# A nanobody against a TlpA disulfide reductase, edit by edit

The site on this bacterial TlpA family protein disulfide reductase posed a mixed chemical problem. One helix presented an arginine and an aspartate close together, among other polar groups. Beside it, the end of another helix and the following loop offered nonpolar side chains and exposed backbone. A binder had to accommodate opposite charges, pair with hydrogen-bonding groups and cover a greasy patch, all within a small area.

The target sequence: MKRFWIIAVIAGLAYIAWSAFHFYTRPKVGESAPAFVLKDLSGREVAFPGEDPSPAIIHFWATWCGQCMSELISFNRFYDVYSNKGLKIFAISIDEEKQAVEAVMENMGFAFPVLLDSKGTASDLYRNVGVPETVIINSEGIIFERFVGAADWNSEKLHATIDTLFLRNGGKNVPEDKGTQGR

The starting nanobody (VHH), of 123 residues: QVQLVETGGGLVQAGGSLRLSCAASGSTSSLKSMGWFRQAPGKEREFVATIFWIDGDTYYADSVKGRFTISRDNGKNMVYLQMHSLKPEDTAIYYCAAAKLMTTGNEGYYDYWGQGTQVTVSS

Predicted structure:
Amino acid sequence: MKRFWIIAVIAGLAYIAWSAFHFYTRPKVGESAPAFVLKDLSGREVAFPGEDPSPAIIHFWATWCGQCMSELISFNRFYDVYSNKGLKIFAISIDEEKQAVEAVMENMGFAFPVLLDSKGTASDLYRNVGVPETVIINSEGIIFERFVGAADWNSEKLHATIDTLFLRNGGKNVPEDKGTQGR
Amino acid sequence: QVQLVETGGGLVQAGGSLRLSCAASGSTSSLKSMGWFRQAPGKEREFVATIFWIDGDTYYADSVKGRFTISRDNGKNMVYLQMHSLKPEDTAIYYCAAAKLMTTGNEGYYDYWGQGTQVTVSS
Repeated sequence: MKRFWIIAVIAGLAYIAWSAFHFYTRPKVGESAPAFVLKDLSGREVAFPGEDPSPAIIHFWATWCGQCMSELISFNRFYDVYSNKGLKIFAISIDEEKQAVEAVMENMGFAFPVLLDSKGTASDLYRNVGVPETVIINSEGIIFERFVGAADWNSEKLHATIDTLFLRNGGKNVPEDKGTQGR
Repeated sequence: QVQLVETGGGLVQAGGSLRLSCAASGSTSSLKSMGWFRQAPGKEREFVATIFWIDGDTYYADSVKGRFTISRDNGKNMVYLQMHSLKPEDTAIYYCAAAKLMTTGNEGYYDYWGQGTQVTVSS
């Protein structure tokens, strides 16, 4: 009988340690963004980073996520504005079923390409804690900003932030946690 | 399977106004956006304006903001471009275009194109 209590305590401590490790090892502002290769809806492999240095956005979403769905029209507008300006946009679906993603994209007419992370490979590399989640990356592959939750992708503030990634300094003055903002 | 026909082009003096119309026929229920592009002689075709069906939002090229207004009918059959304060630089062939995707200035995403209507603005 005492052996079962000891095993339960060890299992509980192992779970707590594992959870803490996952939380503290999340890629943070100022760190290199993890590289990945995922398939698009046509089955073609797409790599991050690409061949040329560029600013990037990685956006995790799912068709079953209400907050994700509420922002996708705004996100599609953002893609339409920035895709021809040298910003690389990686919309990563964590849906298990490709057909659910295909249906949303077709029914809504969204123009942004989608990458499938059905097995959670990119989500695990980024220690994604929920959806929607966004990682903004400068041209040197460094995480410039990271946030959870829906955004207004058409806001002047967000556009101004993205536009700074194309300046000569290219977002190189990345704020440290609680540190100095460069300009 | 969608046919687009532009009307309303012509000659107008600088500072004048003109209204272009685009009639859509065929399988129009799949359309998500309709808009206008223009091409001046010797130049590449450029975006002018678009309207989305899902929310009715409109988007304009910077060169025409405040002067041009895009609008539509309720049945997705007609799109209009009301042009005011016309300049000689606005002289071009104006094309109606439609897409099955929600897109604005990305010309390659437009599935259907009209034959164009000439707008000439004299100085």

All structures and binding outcomes described here were computed, and none was measured in an assay. Residues are numbered sequentially along each chain, without an antibody numbering scheme.

In the starting model, the binder's CDR1 laid K32 against target M108 and G109, while its CDR2 placed I54 on target M108 and Y59 on target R77. CDR3 spanned both halves of the site, from the target's G109–A111 loop to the helix carrying D80. At each step, a script edited the working design, meaning the best one so far, and only improvements were carried forward.

## CDR3 across the site, with CDR2 alongside

Step 1 was M102H. The binder's methionine had rested against target I73 and F110, while its backbone formed hydrogen bonds with target N76 and the backbone of G109. Predicted binding moved sharply downward, and the edit was dropped. The variant could not be placed reliably on the target. A rigid, polar ring was probably a poor substitute for a flexible, nonpolar chain.

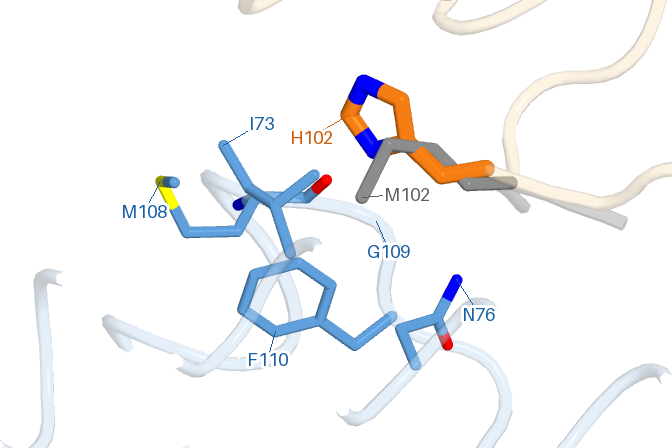
M102H is shown with the old side chain in gray, the new in orange, and target I73, N76, M108, G109 and F110 in blue. These views use one predicted model apiece and draw its polar contacts as dashes; the description keeps to bonds found in a majority of the models.

Step 2, T104N, replaced a binder threonine that hydrogen-bonded to target D80 through both side chain and backbone. Against the working design, the variant was predicted to bind far more weakly, so threonine stayed. No dependable model of the complex emerged. The longer amide may have been unable to reproduce the hydroxyl's close geometry with the aspartate.

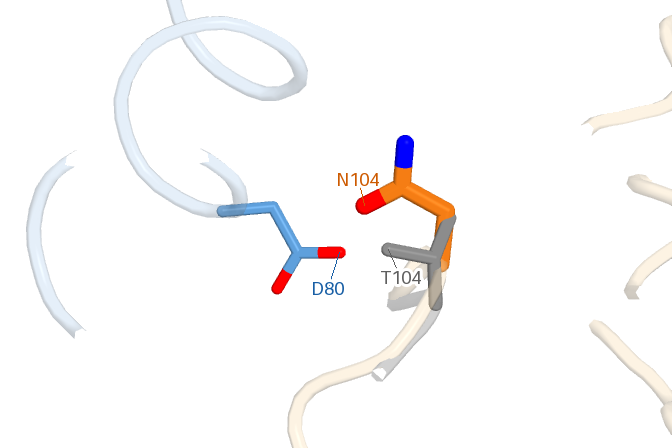
T104N is shown beside target D80.

Step 3 made D55S in CDR2, where the binder's aspartate only grazed target I73. The calculation suggested poorer binding, and the edit was set aside. Serine kept no consistent contact with the target. So marginal a change in contacts did not explain the loss.

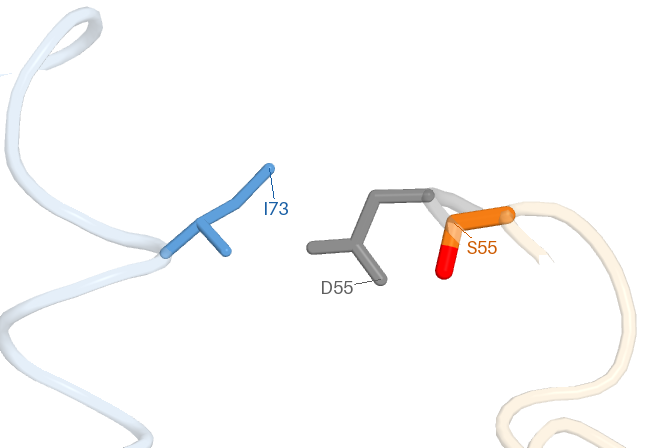
D55S is shown near target I73.

Step 4 combined M102K and G105Y. Binder M102 lay against target I73 and F110, and binder G105 just reached target D80. The predicted direction was steeply downward, and neither edit was kept. With no trustworthy pose, the cause remained open: a charge on a nonpolar patch, a bulky ring in place of glycine, or both.

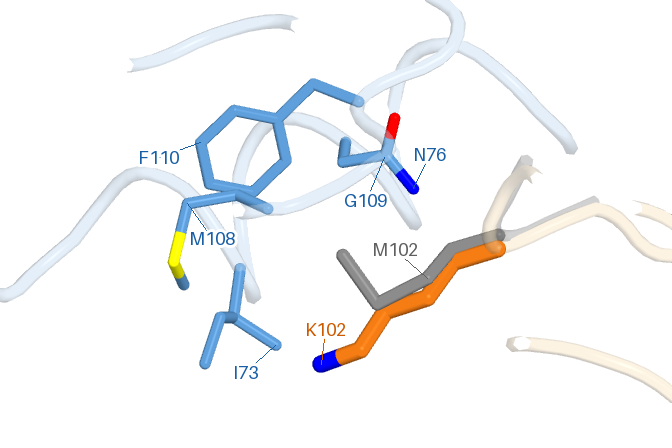
M102K is shown with the variant laid onto the earlier design's pose, among target I73, N76, M108, G109 and F110.

Step 5 was Y109R. The binder's tyrosine had hydrogen-bonded to target Y79 and leaned on A111. Compared with the working design, the variant was expected to bind more tightly, and it took over that role. Arginine lay against target Y79, formed a salt bridge with D80 and hydrogen-bonded to S83. A long, positive side chain plausibly suited this acidic, polar stretch of helix.

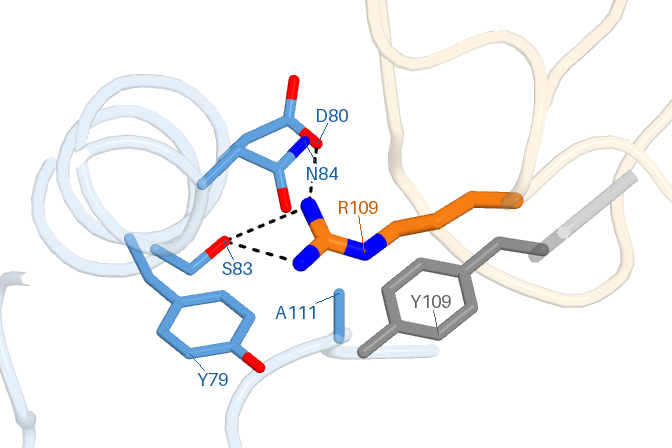
Y109R is shown with target Y79, D80, S83, N84 and A111.

## The target's loop and the neighboring charges

Step 6, K32L, changed the CDR1 lysine that lay across target M108 and G109. Modelling pointed to much poorer binding, and lysine was retained. The variant had no convincing placement. Lysine offers a long, unbranched stem with a charged tip, and leucine may have lacked the reach or polarity needed here.

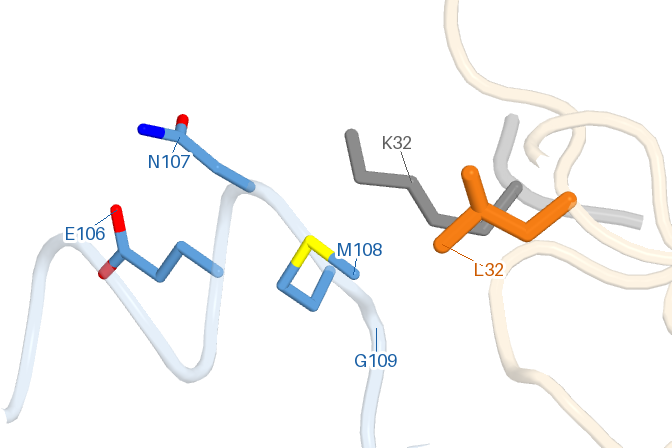
K32L is shown with target E106, N107, M108 and G109.

Step 7 paired L101V with T104S. Binder L101 had contacted target G109 and A111, while binder T104 hydrogen-bonded to D80. Predicted binding moved upward, and both edits joined Y109R in the working design. Valine added contact with target F110, and serine kept the bonds to D80 while reaching target R77. Elsewhere, binder M102 lost contact with target I73, and binder N106 lost its hydrogen bonds to D80. The smaller side chains may have let CDR3 settle differently, but neither edit could be credited alone.

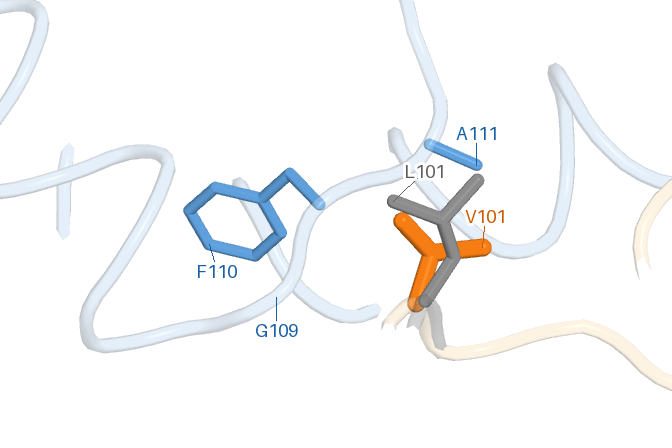
L101V is shown against target G109, F110 and A111.

Step 8, Y59F, removed the hydroxyl from the binder tyrosine resting on target R77. The variant and the working design were predicted to bind about equally, so tyrosine remained. Phenylalanine rested on the same arginine, suggesting that the ring supplied the useful contact and the hydroxyl added little.

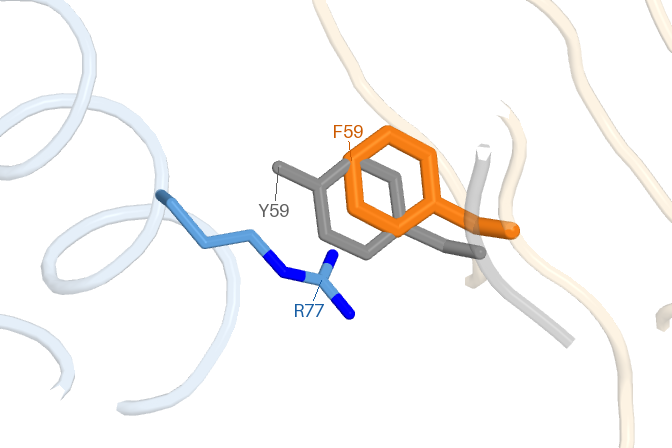
Y59F is shown beside target R77.

Step 9 was S104D, at the binder serine that hydrogen-bonded to target R77 and D80. The calculation indicated far poorer binding, and serine stayed. Aspartate formed a salt bridge with R77 and kept the backbone bond to D80, but brought its own negative charge close to that carboxylate. Repulsion probably outweighed the new attraction, a reminder to check every charged neighbor of a salt bridge.

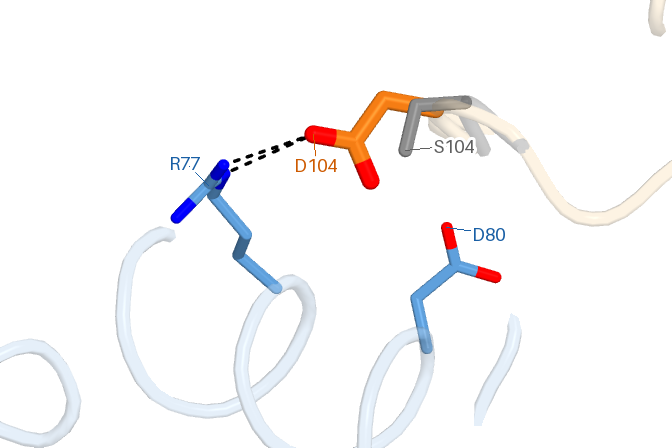
S104D is shown with target R77 and D80.

Step 10 made K32V, again replacing the binder lysine on target M108 and G109. The predicted direction was downward, and the edit was discarded. Valine touched G109 but no longer M108. Together with the leucine result, this suggested that shorter, branched hydrocarbons could not do the lysine's job.

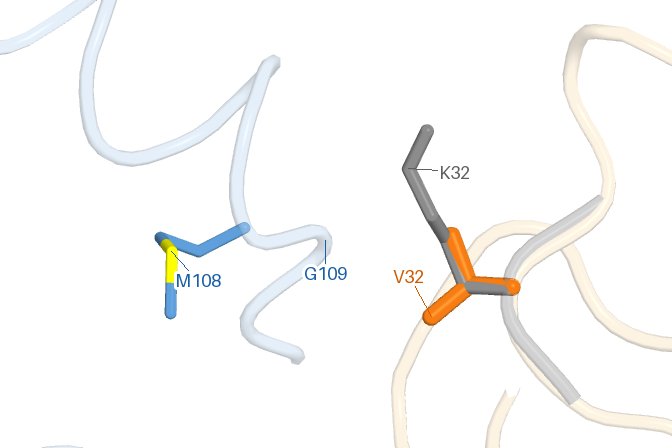
K32V is shown with the old binder laid onto the new pose, beside target M108 and G109.

Step 11 combined I54A and M102T. Binder I54 had covered target M108, while binder M102 contacted F110 and bonded through its backbone to N76 and G109. Relative to the working design, the variant was predicted to bind much more weakly and was rejected. Its position on the target was uncertain. Both edits removed nonpolar surface, a plausible cause, though their shares could not be separated.

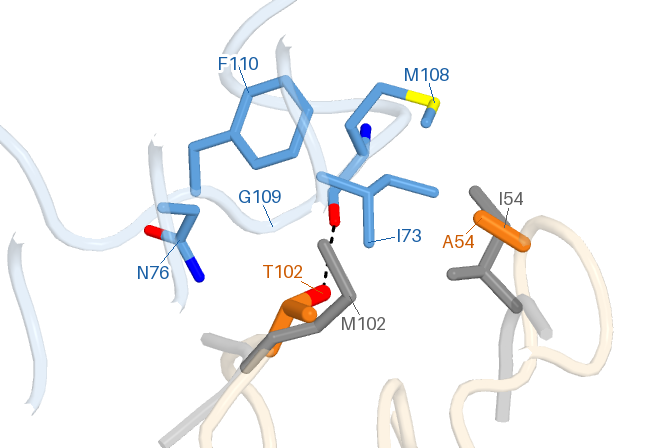
M102T and I54A are shown with target I73, N76, M108, G109 and F110.

## The helix face around target D80

Step 12, G105T, added a side chain where the binder's glycine skimmed target D80. Modelling suggested poorer binding, so glycine was kept. Threonine made only glancing contact with target D80 and N84. Glycine allows backbone angles that a branched residue resists, so the cost may have lain in loop shape, although the contacts did not establish this.

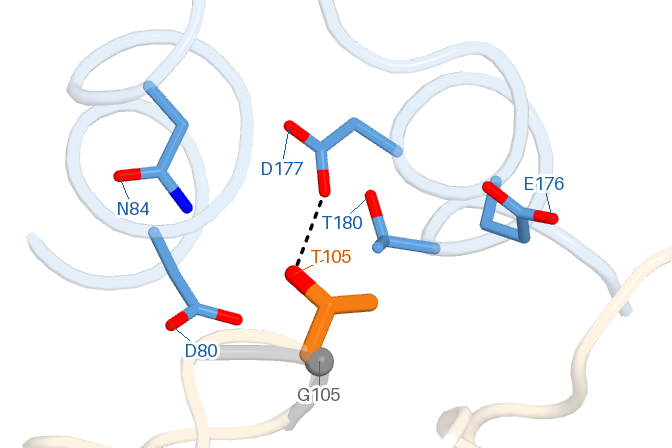
G105T is shown with the old binder laid onto the new pose, with target residues including D80 and N84.

Step 13 was N106G. By then, the binder's asparagine only brushed target D80, S83 and N84. Predicted binding went down, and the edit was dropped. Glycine had no lasting target contact, and binder R109 lost a hydrogen bond to target Y79. The asparagine may therefore have helped to position its neighbors.

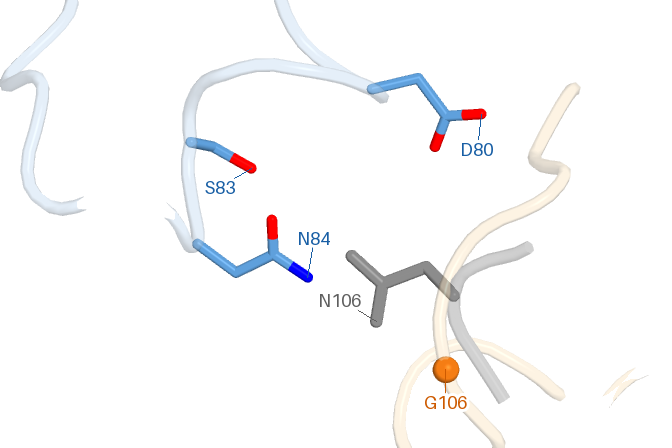
N106G is shown with target D80, S83 and N84.

Step 14, N106L, replaced the same binder asparagine at the fringe of target D80, S83 and N84. Set against the working design, the variant was expected to bind more weakly, and asparagine stayed. Leucine settled against D80 and N84, but binder R109 lost its salt bridge to D80 and its hydrogen bond to S83. Both replacements had thus disturbed the arginine, consistent with a supporting role for asparagine.

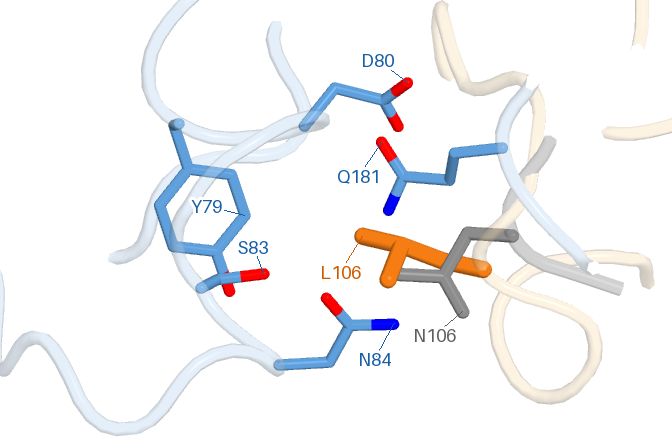
N106L is shown with target Y79, D80, S83, N84 and Q181.

Step 15 made T103I, replacing a binder threonine that hydrogen-bonded to target D80. The calculation suggested better binding, and the edit entered the working design. Isoleucine lay against D80 without that bond. Binder R109 gave up its contacts with target Y79, D80 and S83 and instead hydrogen-bonded to the backbone of target A111. Isoleucine keeps threonine's branching near the backbone while adding nonpolar surface, which may have improved the fit enough to offset the lost polar contacts.

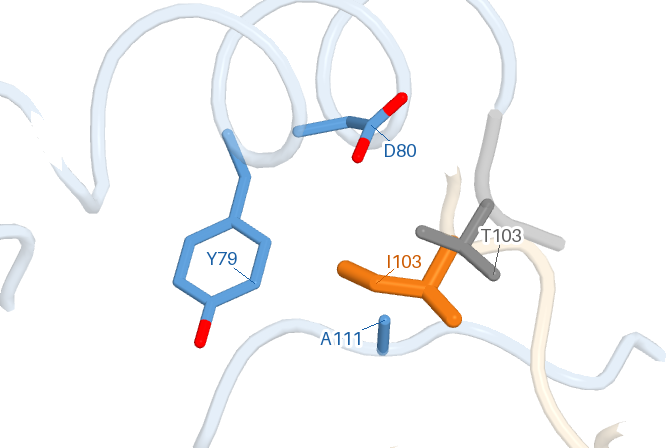
T103I is shown with target Y79, D80 and A111.

## The nonpolar patch and target R77

Step 16 was M102F. The binder's methionine now lay against target N76 and F110, with its backbone bonded to N76 and G109. Predicted binding fell steeply, so methionine remained. Phenylalanine preserved the backbone bonds but sat against target M108 and G109 instead. Binder I54 lost M108, and binder K32 lost a hydrogen bond to the backbone of target N107. New contacts from binder I103 to target Y79 and binder R109 to target A111 apparently did not compensate. Like histidine, this rigid ring seemed unable to fit where methionine did.

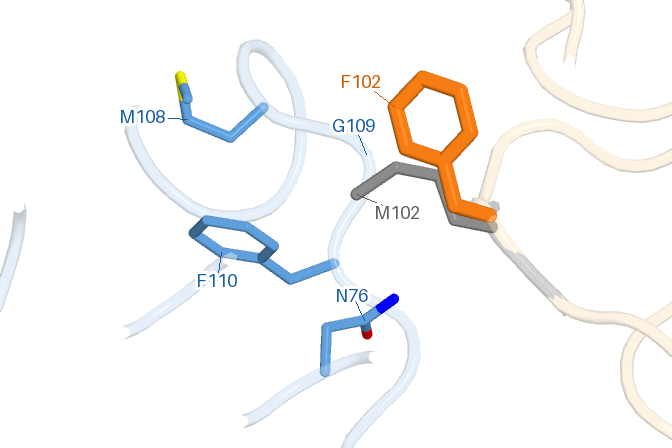
M102F is shown with target N76, M108, G109 and F110.

Step 17 paired Y59W with I103L, at binder residues resting on target R77 and D80, respectively. Beside the working design, the variant was predicted to bind far more weakly, and both edits were dropped. Tryptophan still contacted R77, whereas leucine scarcely reached target D80 and A111. Looser packing at binder position 103 was one plausible cause, but the larger ring could also have contributed.

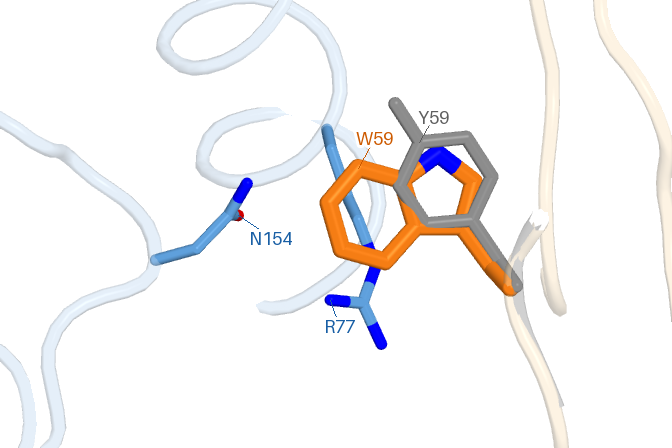
Y59W is shown with the old binder laid onto the new pose, with target R77 and N154.

Step 18 combined Y59E and V101L. Binder Y59 lay on target R77, and binder V101 on target G109, F110 and A111. Modelling indicated much poorer binding, and neither edit was adopted. Glutamate hardly met R77 despite its opposite charge, and binder F52 came to rest on that arginine. Leucine kept G109 and A111 but lost F110. Binder I103 also lost target D80, and binder R109 its bond to A111. Either edit might have unsettled the interface.

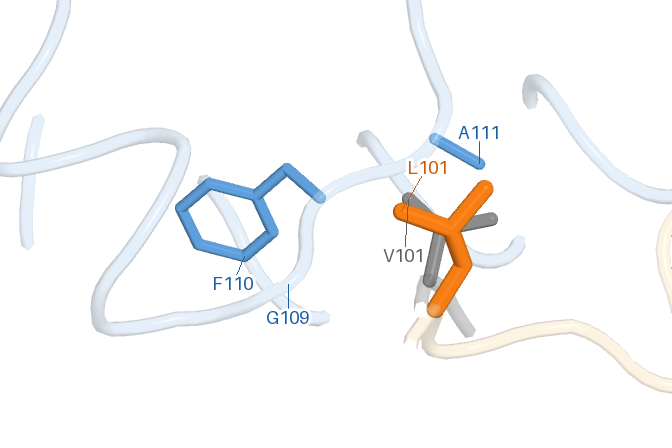
V101L is shown against target G109, F110 and A111.

## The interface as a whole

The best design was the one from step 15, carrying L101V, T103I, T104S and Y109R, all in CDR3. It was predicted to bind far better than the starting nanobody, and its interface was modelled with confidence.

Its sequence: QVQLVETGGGLVQAGGSLRLSCAASGSTSSLKSMGWFRQAPGKEREFVATIFWIDGDTYYADSVKGRFTISRDNGKNMVYLQMHSLKPEDTAIYYCAAAKVMISGNEGRYDYWGQGTQVTVSS

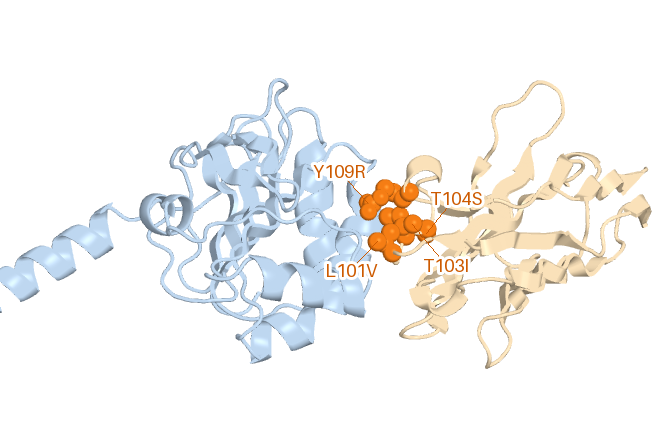
The whole final complex is shown with the target in pale blue, the binder in pale orange, and side chains that differ from the start as orange spheres.

On the target's loop side, the predictions favored closely fitted nonpolar side chains. Binder M102 reached target F110 while its backbone bonded to N76 and G109, and every variant that replaced it fared far worse, whether alone or with another edit. Valine at binder position 101 and isoleucine at 54 completed this surface, though neither was tested alone. At the edge, binder K32 bonded to the backbone of target N107 and was preferred to leucine or valine.

Along the charged helix, the predictions favored isoleucine at binder position 103 and a small hydroxyl side chain at 104, both facing target D80. Tyrosine and phenylalanine served about equally at binder position 59, against target R77. Arginine was preferred to tyrosine at binder position 109, although its partners shifted as CDR3 changed.

The predictions argued against rings at binder position 102, an amide or negative charge at 104, and casual replacement of binder D55, G105 or N106, which mattered despite their faint contacts. Overall, they favored a binder that fitted the nonpolar patch snugly, paired with the exposed backbone and approached target D80 without bringing a like charge.